# Pairing a Minibinder with a Hydrophobic Strand Edge

The edge of a beta sheet poses a double chemical problem: its backbone offers hydrogen bonds that demand precise alignment, while the side chains on either face need a partner of complementary shape. An 89-residue minibinder met this problem on its target, a shikimate dehydrogenase substrate binding N-terminal domain-containing protein from an Omnitrophica bacterium. None of these binders was made or assayed; structures and binding effects alike were computed.

Target sequence: MKHSSSPQTYGLIGYPVKHSFSKAMHNAAFERLGINARYELFEVKPEKLEDFLLKDIEVKDITGKPYRTSDILGFNITIPHKVRAREIIEKNFSKNLAPIDVGSHVRISGAVNTVKKMGDGVGYINTDAKGFLSALKEDLGLEPKDIKDKNMLIFGCGGAGRSVVDSFVDDDGTVRAVVAGLAGRGGLGKIYIYEPNKAAIDSAKEQFFKFSYLGEQVKFI

Starting binder: MRLRFFRSEEDLEEVLREALRERLLLSGDDDPDDSDDVDEQIRRLARDALSALREVMDYGDDVFVVIVVDDHFIVFDASSSSSVRIRRR

In the starting model, the binder's first strand paired with the backbone of target residues Asn151, Leu153 and Phe155. Its second helix lay across the target's Leu153, Phe155, Tyr192 and Tyr194. Each mutant was built from the incumbent, the best design so far, and compared with it.

## The paired strand and the helix beside it

The first mutant had isoleucine in place of Leu53, which touched target Leu153, and proline in place of Val68, which touched target Ala160 and hydrogen-bonded to the backbone of target Phe155. The takeaway for this pair: predicted binding held steady, and the starting design stayed.

Ile53 added contact with target Phe155, while proline, which has no amide hydrogen, lost the backbone bond. Binder Asp48 also let go of target Tyr194. Gains and losses may have cancelled.

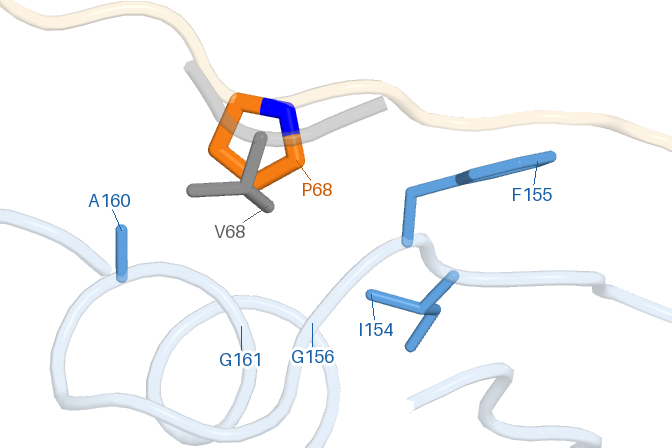
Proline in place of Val68 near target Phe155 and Ala160, with the old side chain gray, the new one orange and target residues blue. The close-ups each come from a single predicted structure, whose polar contacts are dashed; the discussion ignores those that don't recur across predictions.

Next came leucine in place of Val56, which rested against target Leu153 and Tyr192, and methionine in place of Val65, which met target Phe155. With both present, modelled binding stayed level, and neither was kept. Met65 additionally reached target Leu153, but the binder shifted and its Tyr59 left target Tyr192, perhaps an even trade.

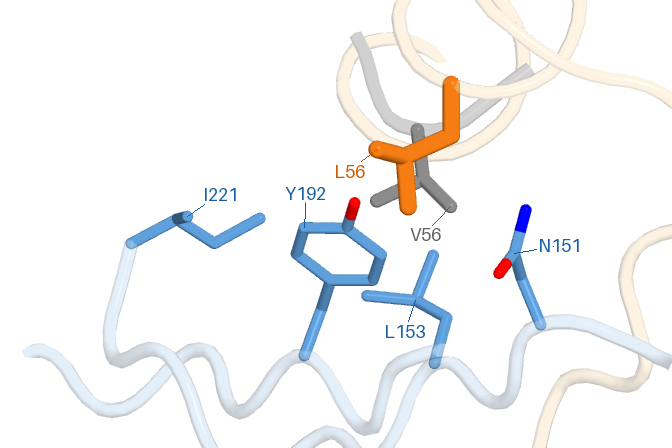
Leucine in place of Val56, beside target Leu153 and Tyr192.

Arginine in place of Phe64 changed a strand residue that nestled among target Leu136, Leu142 and Ile147 while pairing with the target's backbone. Here, predicted binding got far worse, and the mutation was dropped. The binder could no longer be placed reliably, probably because a charged side chain is costly to bury in such an oily pocket.

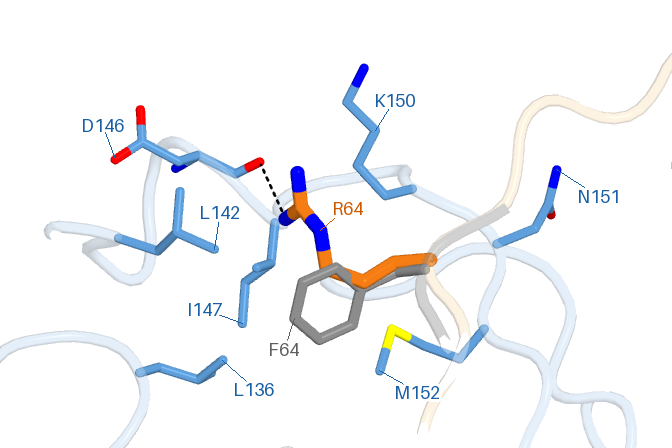
Arginine in place of Phe64, among target Leu136, Leu142 and Ile147.

## The helices and the loop between them

Valine in place of Leu26 shortened a loop residue that only grazed target His19. The computed result was essentially unchanged binding, so the incumbent stood. Valine grazed the same histidine, and new contacts elsewhere, including a hydrogen bond from binder Asp71 to target Thr78, apparently added little.

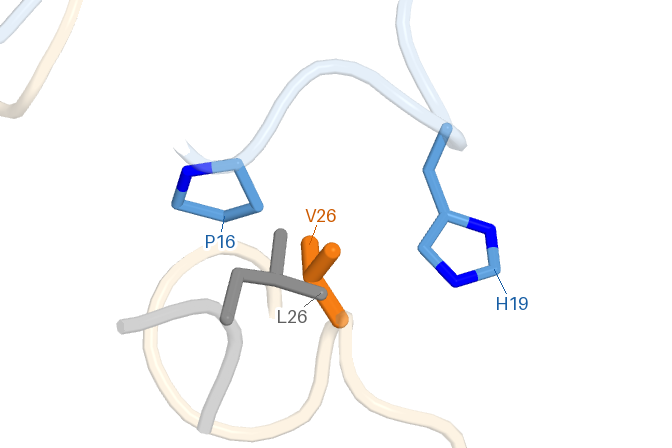
Valine in place of Leu26, near target Pro16 and His19.

Another mutant had isoleucine in place of Ala49, which sat against target Phe155. With this mutation, expected binding stayed level, and alanine remained. Isoleucine touched the same ring and found no other partner, suggesting that the extra bulk fitted but had little to do.

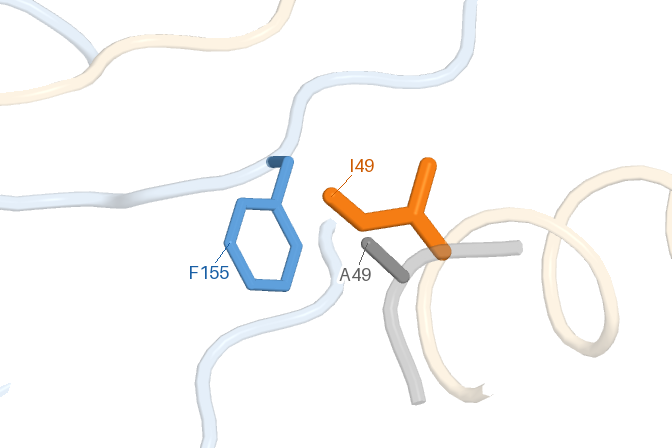
Isoleucine in place of Ala49, beside target Phe155.

In the first helix, tyrosine went in place of Leu20, which had no lasting contact with the target. Predicted binding got better, and this mutant became the incumbent.

Tyr20 lay against target Pro196. Binder Leu16 also reached target Phe155, and binder Arg23 formed a salt bridge with target Glu195, while target Tyr194 exchanged binder Asp48 for Ala49. Aromatic rings stack well on proline, so the tyrosine plausibly helped draw this helix into the interface.

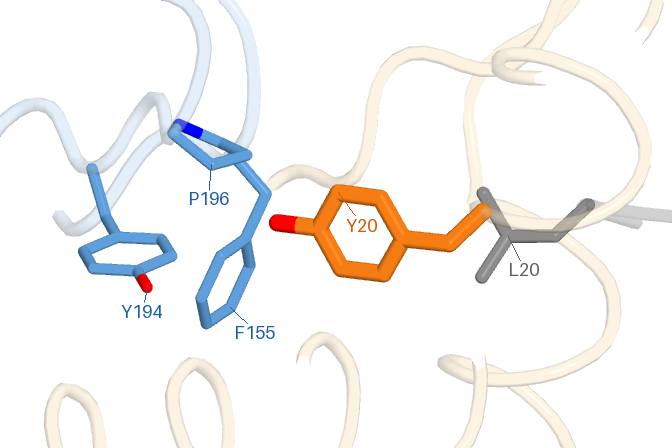
Tyrosine in place of Leu20, near target Phe155, Tyr194 and Pro196.

## The binder's sheet and a neighboring loop

Alanine in place of Phe76 removed a second-strand ring that made no consistent target contact. The takeaway: modelled binding held steady, and the mutation was not adopted. Alanine did not engage the target either. Binder Leu3 took over from Arg87 against target Leu140, but the ring itself seemed dispensable for binding.

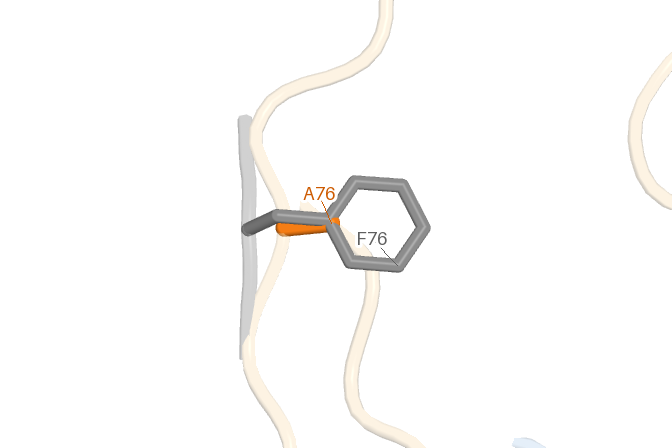
Alanine in place of Phe76, with no target residue near enough to draw.

Isoleucine in place of Val68 revisited the residue that touched target Ala160 and bonded to the backbone of target Phe155. With isoleucine there, predicted binding stayed level, leaving the incumbent unchanged. The side chain reached target Gly161 as well, which may have offset the loss of the backbone bond.

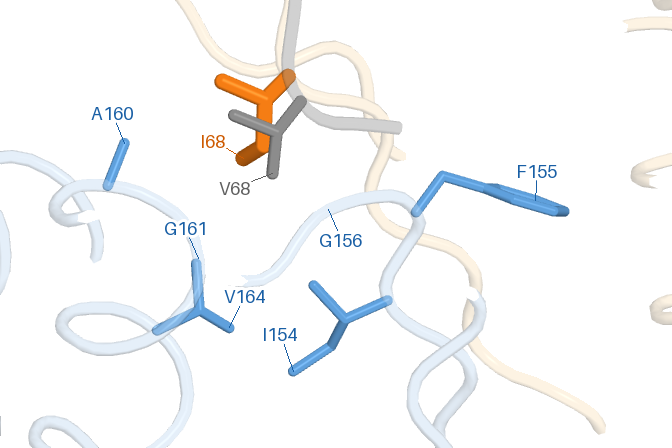
Isoleucine in place of Val68, near target Phe155, Ala160 and Gly161.

The same mutation was then combined with phenylalanine in place of Leu26, which in this incumbent leaned on target Pro16 and Ile79. When it came to this pair, computed binding got far worse, and both were discarded.

Ile68 kept the backbone bond this time, but Phe26 found no stable contact, and binder Leu16, Tyr20 and Arg23 lost their recently gained interactions. Since Ile68 alone had been neutral, phenylalanine was the likelier cause, perhaps by dislodging the loop and first helix.

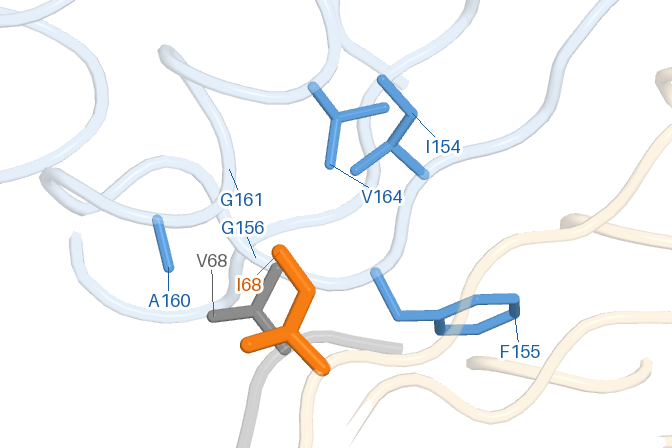
Isoleucine in place of Val68 in the double mutant, near target Phe155, Ala160 and Gly161.

Proline in place of Val68, at the end of the backbone pairing, returned alongside methionine in place of Val75, which touched target Leu140. The prediction was improved binding, and both mutations joined Tyr20 in the incumbent.

Met75 spread across target Phe132, Ala135, Leu136 and Leu140, a hydrophobic patch suited to a long, flexible side chain. Pro68 gave up the backbone bond but touched target Ile154 and Ala160, and binder Arg23 lost its salt bridge. Methionine's reach offered a tempting explanation, but neither mutation was tried alone, so the credit belonged to the pair.

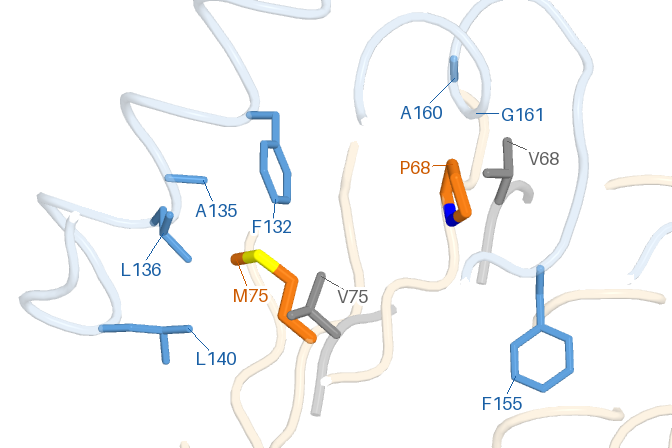
Proline in place of Val68 and methionine in place of Val75, with target Phe132, Leu136, Leu140 and Ala160.

## The second helix and the target's aromatic face

Threonine in place of Arg23, by then hydrogen-bonded to the backbone of target Phe155, came with leucine in place of Ala49, which touched target Phe155 and Tyr194. With these installed, predicted binding fell, and the incumbent stayed.

Thr23 lost hold of the target, Leu49 kept only Phe155, and the binder shifted. Threonine's short reach, crowding by leucine, or both could have been responsible.

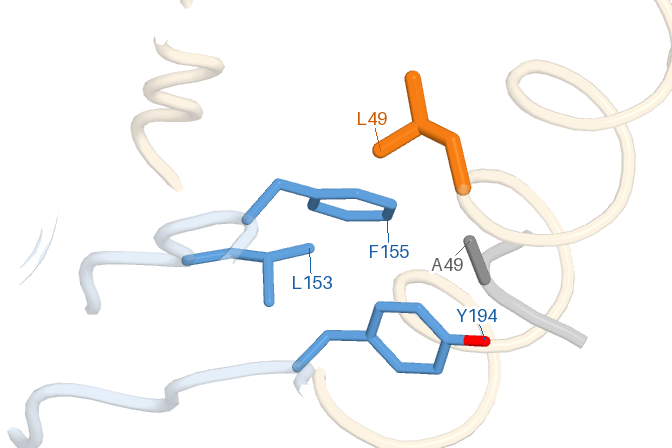
Leucine in place of Ala49, near target Leu153, Phe155 and Tyr194.

The next mutant carried phenylalanine in place of both Leu45, which touched target Pro196, and Val66, a paired strand residue against target Phe132 and Val164. Modelled binding to the target got much worse, and the pair was rejected.

Phe45 only brushed target Phe155 and Tyr194. Phe66 kept its contacts and added target Met152, but the binder moved, pulling its Phe64 off target Leu136 and Leu140 and its Met75 off target Phe132. One or both rings may have been too large for the existing fit.

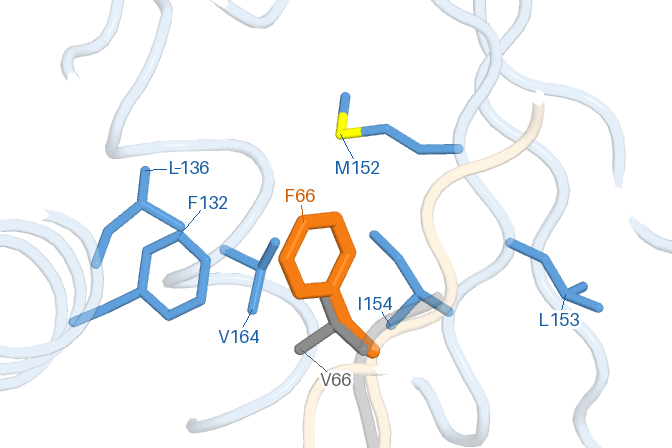
Phenylalanine in place of Val66, among target Phe132, Met152 and Val164.

Glutamate in place of Ala49 changed the residue facing target Phe155 and Tyr194. The takeaway here: predicted binding deteriorated, so alanine stayed. Glutamate touched both rings, though binder Leu45 left target Pro196. Because isoleucine had been tolerated in an earlier incumbent, the cost of stripping water from a carboxylate seemed a likelier cause than size alone.

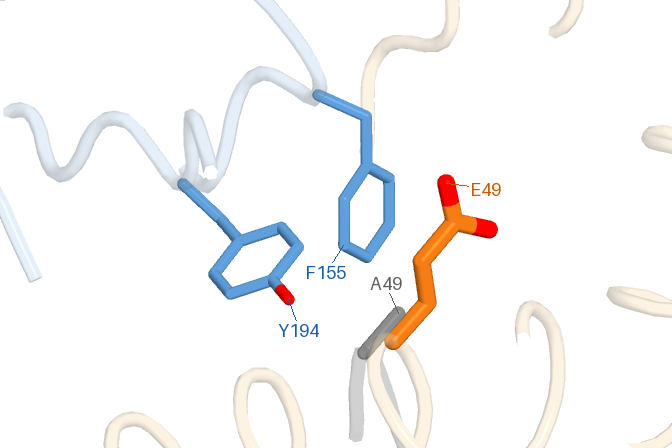
Glutamate in place of Ala49, beside target Phe155 and Tyr194.

Glutamine in place of Leu53, which covered target Leu153, was paired with arginine in place of Tyr59, which lay against target Tyr192. With both mutations, expected binding fell sharply, and neither was retained.

Arg59 stayed against target Tyr192 and hydrogen-bonded to it, but Gln53 hardly reached target Leu153, and the binder slid. The new polar contacts probably could not repay the lost hydrophobic fit, although each mutation's share remained unknown.

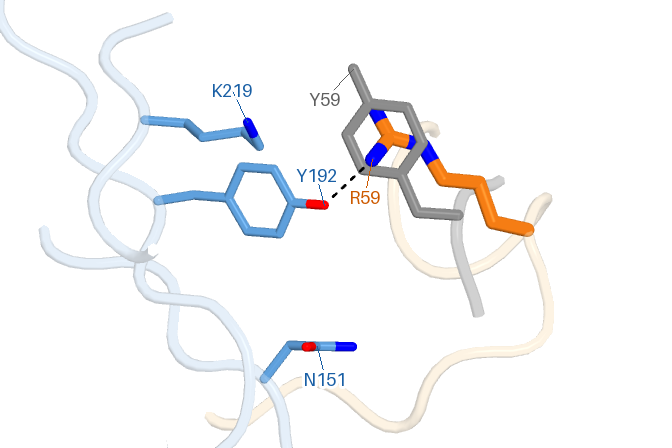
Arginine in place of Tyr59, near target Asn151, Tyr192 and Lys219.

Isoleucine in place of Val56 added a carbon beside target Leu153 and Tyr192. Computed binding got worse, and valine was kept. Isoleucine held both contacts and gained target Ile221, so the contacts did not explain the decline. Leucine had been tolerated in an earlier double mutant, which argued against a simple size limit.

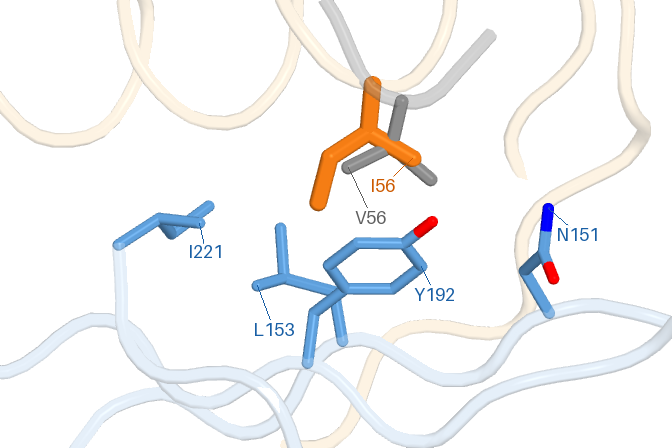
Isoleucine in place of Val56, near target Leu153, Tyr192 and Ile221.

## The outskirts of the first helix

Glutamate in place of Asp11 lengthened an acidic residue with no regular target contact. Predicted binding improved, making this mutant the incumbent.

Glu11 did not engage the target either. Elsewhere, binder Phe64 gained target Met152 and binder Arg89 met target Gly131, while binder Val66 and Asp70 lost contacts. Glutamate favors helices more than aspartate does, so it may have steadied the fold, but the contacts gave no direct explanation.

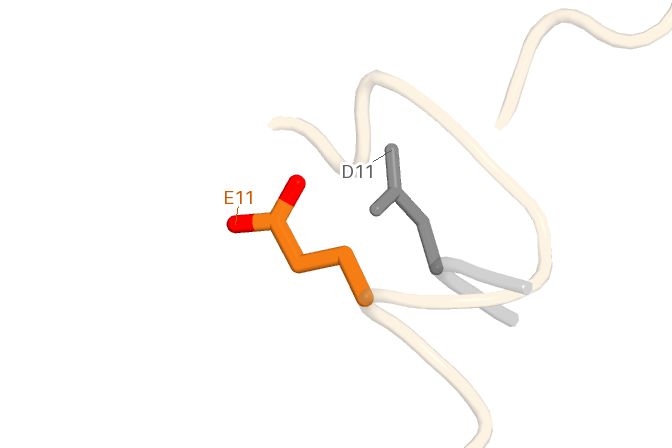
Glutamate in place of Asp11, with the old binder laid onto the new pose and no target residue near enough to draw.

## The whole interface

That mutant was the best design overall, carrying Glu11, Tyr20, Pro68 and Met75. It was predicted to bind far better than the start, with a confidently modelled interface.

Final binder: MRLRFFRSEEELEEVLREAYRERLLLSGDDDPDDSDDVDEQIRRLARDALSALREVMDYGDDVFVVIPVDDHFIMFDASSSSSVRIRRR

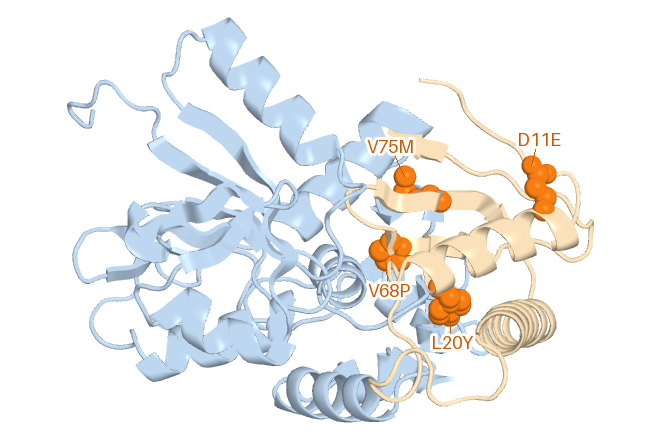
The final complex, with the target pale blue, the binder pale orange and side chains that differ from the start as orange spheres.

The predictions favored a binder strand whose positions 62, 64 and 66 paired with the backbone of target Asn151, Leu153 and Phe155, with hydrophobic Phe64 seated near target Leu136 and Ile147. They also favored an aromatic ring at binder position 20 against target Pro196, glutamate at 11, and methionine at 75 over the target's Phe132 patch in combination with proline at 68. Along the second helix, modest nonpolar side chains (Ala49, Leu53 and Val56) suited the target's leucine and aromatic rings.

The predictions argued against arginine at binder position 64, glutamate at 49, isoleucine at 56 and probably phenylalanine at 26. They also disfavored, as pairs, threonine at 23 with leucine at 49, large rings at 45 and 66, and glutamine at 53 with arginine at 59. In these models, the target rewarded hydrophobic contact that extended the interface while leaving its central packing undisturbed.